# Mutating a nanobody against a bacterial thioredoxin domain

The target is a bacterial thioredoxin domain-containing protein: MRKLIKFEKEDCNPCAMVSDLLDKSGVEYEKVNPFNNPELAMKYKVRTVPTTILIESDQEVKRTIGFNPEELREIITMI

The starting binder is a nanobody of 123 residues: EVQLVESGGGLVQAGGSLRLFCAASGFTSDNYYASWLRQAPGKRREWVALIKDGSTIKYADSVKDRFTISRDNAKNTVSLQMNSLKPEDTAIYFCARLDRAGGLSLGQHYIYWGQGTQVTVSS

Structure prediction before any mutation:
Amino acid sequence: MRKLIKFEKEDCNPCAMVSDLLDKSGVEYEKVNPFNNPELAMKYKVRTVPTTILIESDQEVKRTIGFNPEELREIITMI
Amino acid sequence: EVQLVESGGGLVQAGGSLRLFCAASGFTSDNYYASWLRQAPGKRREWVALIKDGSTIKYADSVKDRFTISRDNAKNTVSLQMNSLKPEDTAIYFCARLDRAGGLSLGQHYIYWGQGTQVTVSS
């Protein structure tokens, strides 16, 4: 089973733009602030927000950094 | 230029105290997350403490009630008060900050790391 994690923070315009795209697509995803879950952020070596990662069986399949609509739509097709 | 510099590390006897400082420069927002992590020789980096805007403070179970994280926005510093130190607290301590990057047109927010400061607790 694949799942989608979006690393984010509040007061972050590109984070809001990613959420808007994902919400309109209807996919389920988990929002994670890397400082509220530092172990998860360290596991996937997250260095920036927003970072959206597709995961299968605790393994990263693909990621996109920032607001990149083309890459986000590609990830959505891969769920 | 953005920069995080740790200081306050050193050698201390078990049961003693140290205060670490993380000085930040080049950041223009007080809406950020800061944390301390540590890495003991031959071990993975582990999370120690986190603070945001005074509304959220969290600690790893191993340091709970002995360590206190705080921030001083006027001096642009984050501190870690470490009391009742144990030999197992020996590590390089790193500060980290999640904040908006200056100069980037995309508006991404980055996790910045300091270089680390050594803490050695003798038995």

Numbering runs sequentially along each chain, with no antibody scheme. The site on the target includes a charged loop (Lys9, Glu10, Asp11) beside Cys12 and Pro14, a largely nonpolar patch (Pro34, Phe35, Pro38, Met42) beside Glu39, and a loop from Val46 to Val49.

Nothing here is measured in a lab: structures and outcomes alike come from computational prediction. The starting nanobody has no reliable pose on the target. Each variant is compared with the baseline, the best design so far.

## H109F

Does H109F reduce the binder's affinity for the target? No, predicted affinity rises, and this becomes the baseline.

The nanobody now takes a defined pose. Its Phe109, in the CDR3 loop, rests against target Lys9 and Cys12 and forms a backbone hydrogen bond with Val49. In this background, a less polar ring probably helps seat the loop.

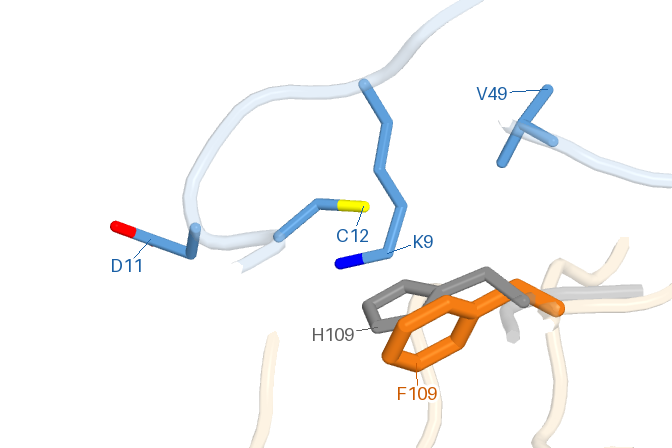
H109F beside target Lys9, Cys12 and Val49, with the old side chain gray, the new one orange and target residues blue. In every panel, a dashed line is a polar contact in that particular model; the text counts only contacts that most of the models share.

## G107E

What happens to binding with G107E? It is predicted to improve, so the mutation stays.

In CDR3, Gly107 only grazes target Pro14 and Val49. Glutamate extends that light contact to Pro50, Gly66 and Phe67. It forms no salt bridge, so the gain may come from added surface or a less flexible loop.

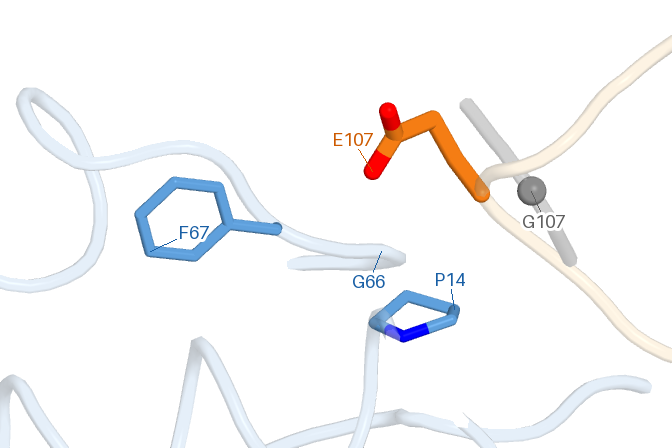
G107E near target Pro14, Gly66 and Phe67.

## R100Q and I111L

Would you keep or drop R100Q with I111L? Drop it; modelled binding suffers.

In CDR3, Ile111 lies against target Pro34, Val46 and Arg47. Leucine keeps the backbone bond to Arg47 but leans on Pro34 and Phe35, while Gln100 gives up arginine's faint touch on Pro14. Binder Trp113 leaves target Phe35, although binder Arg44 gains a salt bridge to Glu39. Disturbed packing is a plausible cause, but neither mutation is tested alone.

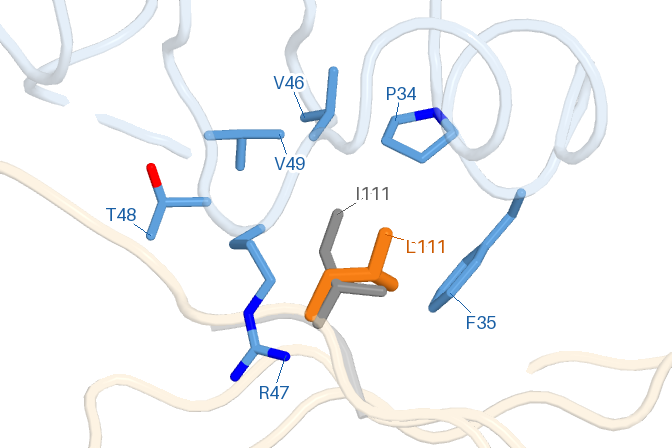
I111L among target Pro34, Phe35, Val46 and Arg47.

## K52Y and E107L

Is K52Y with E107L beneficial, detrimental or neutral? Strongly detrimental in the prediction, so the baseline stands.

No dependable pose remains. Tyrosine cannot reproduce the salt bridge from Lys52, in CDR2, to target Asp11, and leucine replaces the glutamate near target Pro14. Either could contribute.

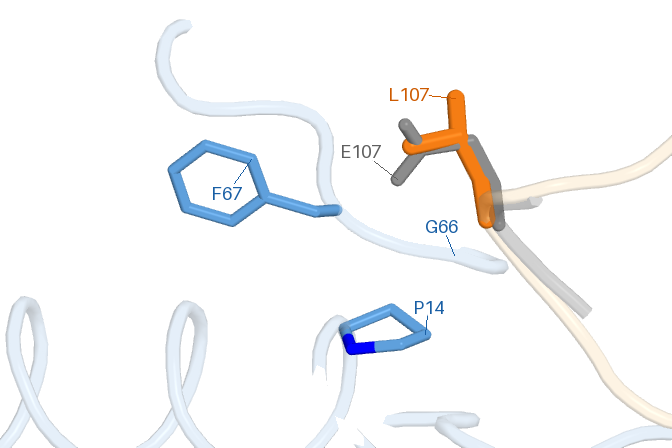
E107L near target Pro14, Gly66 and Phe67.

## Q108S and F109Q

Can you tell whether Q108S with F109Q improves affinity? It does not; predicted affinity drops sharply.

In the baseline, binder Gln108 contacts target Thr48 and Ile65, and binder Phe109 covers Lys9 and Cys12. The variant cannot be placed with confidence, perhaps because shorter or more polar side chains leave CDR3 too little packing surface.

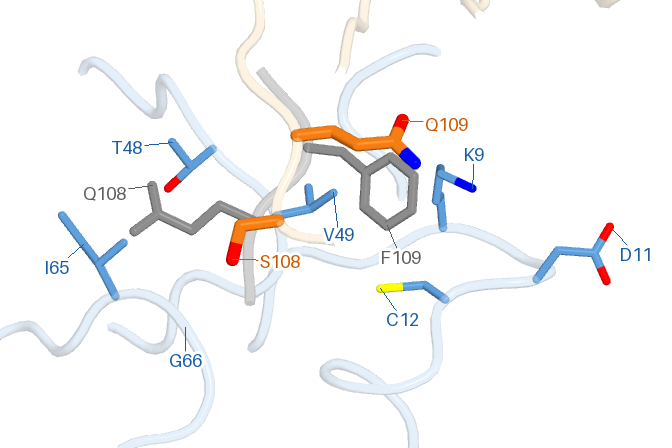
Q108S and F109Q with target Lys9, Cys12, Thr48 and Ile65.

## I111Y

Does I111Y reduce affinity? Yes, computed affinity falls steeply.

Binder Ile111 fits against target Pro34, Val46 and Arg47 while bonding to the Arg47 backbone. With tyrosine the pose becomes uncertain. The likely reason is size: a long aromatic side chain could hold the two backbones apart.

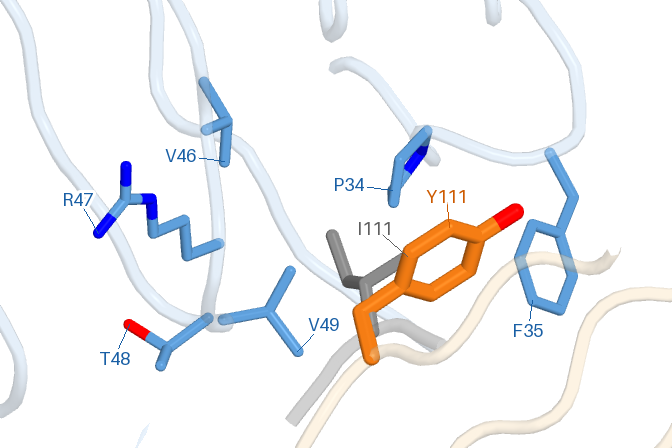
I111Y laid onto the earlier design's pose, by target Pro34, Val46 and Arg47.

## S35K and R100Y

What happens if we go with S35K and R100Y? Predicted binding gets much weaker.

The binder's small Ser35, in CDR1, sits against target Phe35, whereas its Arg100 merely brushes Pro14. The variant finds no settled pose. A long, charged lysine crowding the target's ring is the likelier culprit, though R100Y may share the blame.

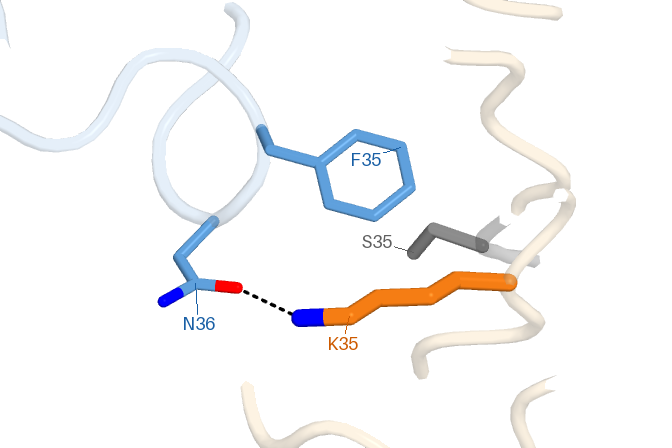
S35K beside target Phe35 and Asn36.

## Y33H and R97D

Would you keep Y33H with R97D? Drop it; binding is expected to suffer badly.

Tyr33, in CDR1, lies along target Lys9 and Glu10 and hydrogen bonds to the latter. Arg97, in CDR3, skims target Phe35. Shrinking one and reversing the other's charge leaves no trustworthy pose, and their effects cannot be separated.

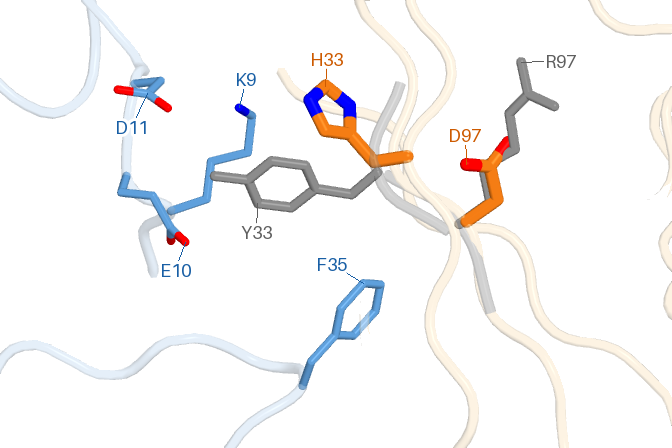
Y33H and R97D laid onto the earlier design's pose, with target Lys9, Glu10 and Phe35.

## D30S and F109H

Which label fits D30S with F109H: beneficial, detrimental or neutral? Detrimental, by a wide predicted margin.

Asp30, in CDR1, has no lasting contact with the target, while F109H removes the phenyl ring from target Lys9 and Cys12. The pose is undefined again, as it is with His109 at the start, which points toward the reversion without clearing D30S.

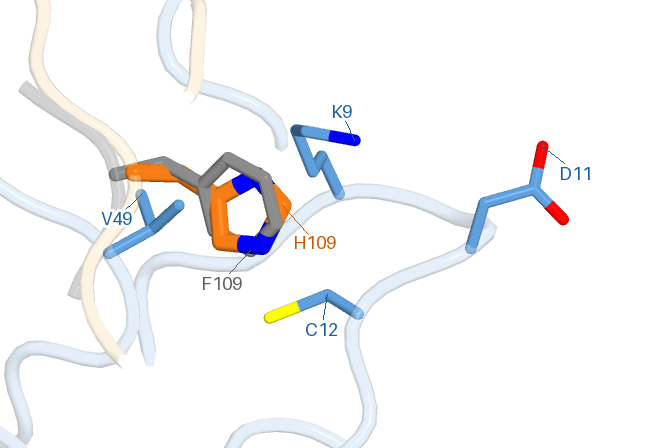
F109H beside target Lys9, Cys12 and Val49.

## Y33P and F109I

Could you say whether Y33P with F109I improves affinity? No, modelled affinity drops a long way.

The binder no longer docks convincingly. Proline cannot offer tyrosine's hydrogen bonding to target Glu10 and may distort CDR1, while branched isoleucine may fit against target Lys9 and Cys12 less well than a flat ring.

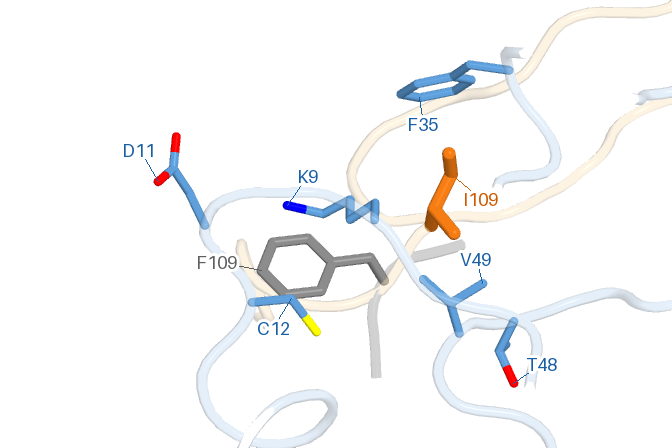
F109I with target Lys9, Cys12 and Val49.

## Y33D and S105D

Do Y33D and S105D reduce affinity? No, predicted affinity increases, and both join H109F and G107E in the baseline.

Binder Asp33 trades tyrosine's hydrogen bonding with target Glu10 for a salt bridge to Lys9. Elsewhere, binder Arg44 pairs with target Glu39, binder Leu50 meets Phe35, and binder Trp113 reaches Met42. Position 105, in CDR3, holds no steady contact before or after, so the new charge pairing is an attractive explanation, though an unproven one.

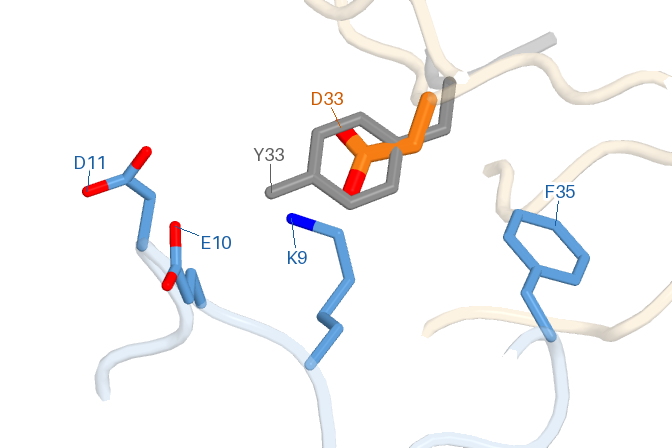
Y33D near target Lys9, Glu10 and Asp11.

## K52L

What does K52L do to binding? It becomes far weaker in the prediction.

In this baseline, binder Lys52 forms salt bridges with target Glu10 and Asp11. Leucine hardly reaches Glu10, and distant contacts go too: binder Leu37 with target Phe35, and binder Arg44 with Glu39. A positive charge facing the acidic loop appears to steady the wider interface.

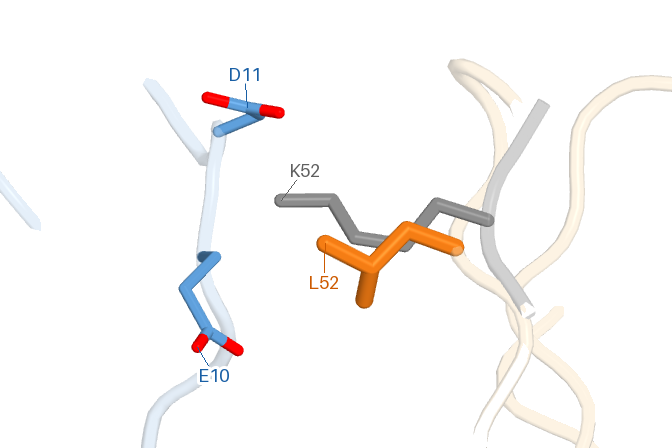
K52L beside target Glu10 and Asp11.

## S35G and L98T

Should S35G with L98T be kept or dropped? Dropped; computed binding suffers greatly.

Binder Ser35 and Leu98 both touch target Phe35, and Leu98, in CDR3, also meets Lys9 and Val49. No clear pose survives. Both mutations shorten side chains, probably leaving the target's aromatic ring poorly covered.

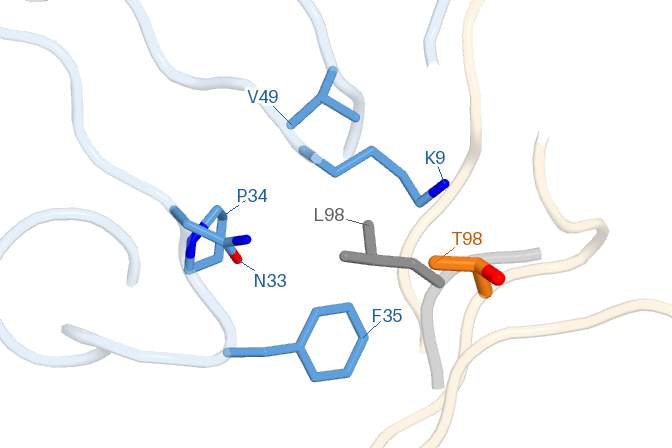
L98T among target Lys9, Phe35 and Val49.

## D33N and A96V

Would you call D33N with A96V beneficial, detrimental or neutral? Severely detrimental, as modelled.

Asparagine lacks the charge that pairs binder Asp33 with target Lys9, and valine adds bulk where Ala96, in CDR3, already touches target Phe35. Either lost attraction or crowding could explain why the variant has no firm pose.

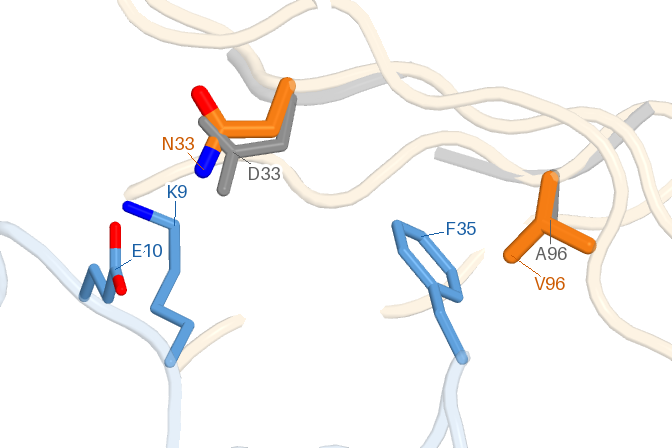
D33N and A96V laid onto the earlier design's pose, with target Lys9, Glu10 and Phe35.

## G102R and Q108E

Do you think G102R with Q108E improves affinity? No, predicted affinity drops.

Position 102, in CDR3, makes no consistent contact as either residue. Binder Gln108 hydrogen bonds to target Thr48, whereas glutamate leaves it for Gly66. Losing that bond may be the cost, although an indirect effect of the arginine remains possible.

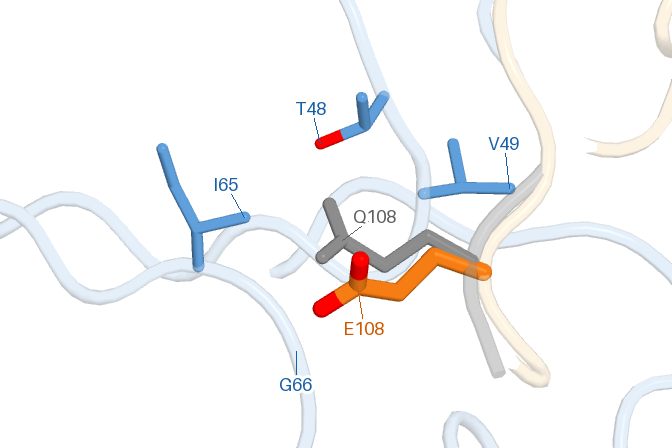
Q108E near target Thr48, Ile65 and Gly66.

## L98F and D99V

Does L98F with D99V reduce affinity? No, computed affinity increases, and both mutations are carried forward.

Binder Phe98 keeps leucine's contacts with target Lys9, Phe35 and Val49 and adds Asn33 and Pro34. Binder Phe109 now reaches target Pro14 too. The larger ring seems to fill the space better. Binder position 99 has no steady target contact either way, but valine might help shape CDR3.

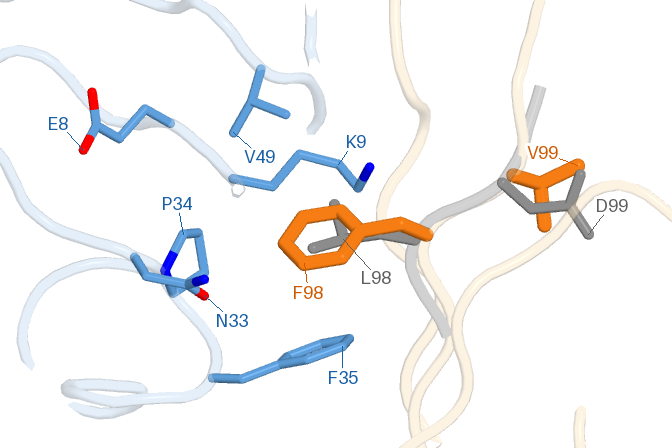
L98F and D99V with target Lys9, Asn33, Pro34 and Phe35.

## F98A and F109T

What happens to binding with F98A and F109T? It is predicted to weaken greatly.

Binder Ala98 retains only target Lys9 and Phe35. Binder Thr109 keeps the backbone bond to Val49 but loses Cys12 and Pro14. The binder's Lys58, Glu107 and Ile111 also part from target Glu10, Pro14 and Pro34, respectively. Backbone pairing apparently needs side-chain packing around it.

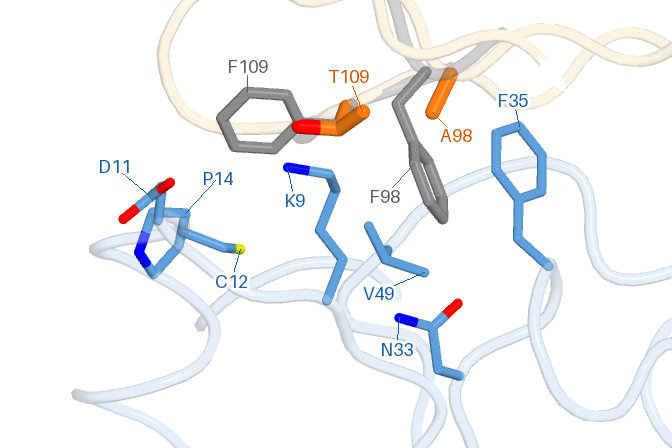
F98A and F109T with target Lys9, Cys12, Phe35 and Val49.

## F109H

Is F109H alone beneficial, detrimental or neutral here? Neutral; predicted binding is about the same, and the baseline keeps Phe109.

Histidine preserves the packing on target Lys9, Cys12 and Val49, along with the backbone bond, but misses Pro14. Binder Phe98 loses target Asn33, and binder Gln108 its bond to Thr48. Unlike the earlier His109 designs, this one holds its pose, suggesting that the mutations gained since then make a more polar ring tolerable.

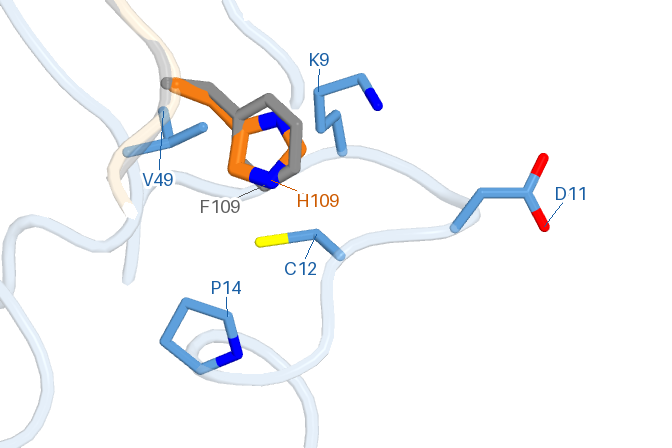
F109H beside target Lys9, Cys12, Pro14 and Val49.

## D33K and F98L

Can you judge whether D33K with F98L improves affinity? It does not; modelled affinity drops heavily.

The pose shifts. Binder Lys33 pairs with target Glu10 instead of Lys9, and binder Leu98 holds only Pro34 and Phe35. Binder Glu107 gains a backbone bond to Val49, and binder Arg45 moves from Pro38 to Glu39, but the binder's Ser35 and Leu37 come away from target Phe35. The new contacts seem a poor exchange for the old fit.

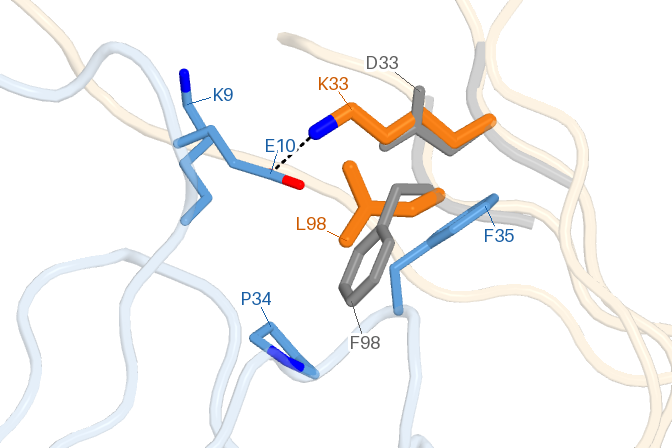
D33K and F98L with the old binder laid onto the new pose, by target Lys9, Glu10, Pro34 and Phe35.

## What this target wants from a binder

The best design carries Y33D, L98F, D99V, S105D, G107E and H109F. Its interface is modelled with confidence, and it is predicted to bind far better than the start.

Its sequence is: EVQLVESGGGLVQAGGSLRLFCAASGFTSDNYDASWLRQAPGKRREWVALIKDGSTIKYADSVKDRFTISRDNAKNTVSLQMNSLKPEDTAIYFCARFVRAGGLDLEQFYIYWGQGTQVTVSS

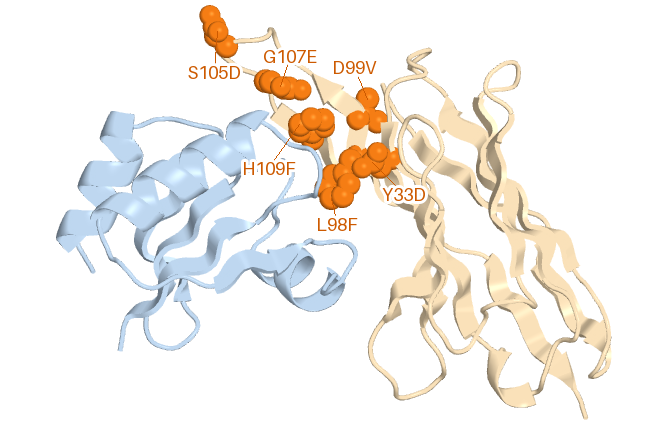
The whole final complex, with the target pale blue, the binder pale orange and side chains that differ from the start as orange spheres.

The predictions favor matched charges along the target's charged loop: binder Asp33 opposite Lys9, binder Lys52 opposite Glu10 and Asp11, and binder Lys58 opposite Glu10. In the framework, binder Arg44 pairs with target Glu39.

They also favor close packing around target Phe35, with small binder residues at 35 and 96, nonpolar Leu37, and aromatic Phe98 and Trp113. CDR3 bonds backbone to backbone with target Val49 and Arg47 through binder positions 109 and 111. Position 109 does best with a flat ring, with histidine matching phenylalanine only in the otherwise improved interface. Position 111 prefers isoleucine, and a glutamine at 108 supplies a hydrogen bond to target Thr48.

The clearest things to avoid in the binder are losing the positive charge at 52 and putting a bulky ring at 111. Paired mutations also argue, less directly, against enlarging 35 or 96, shrinking 98 or 109, and removing or reversing the negative charge at 33.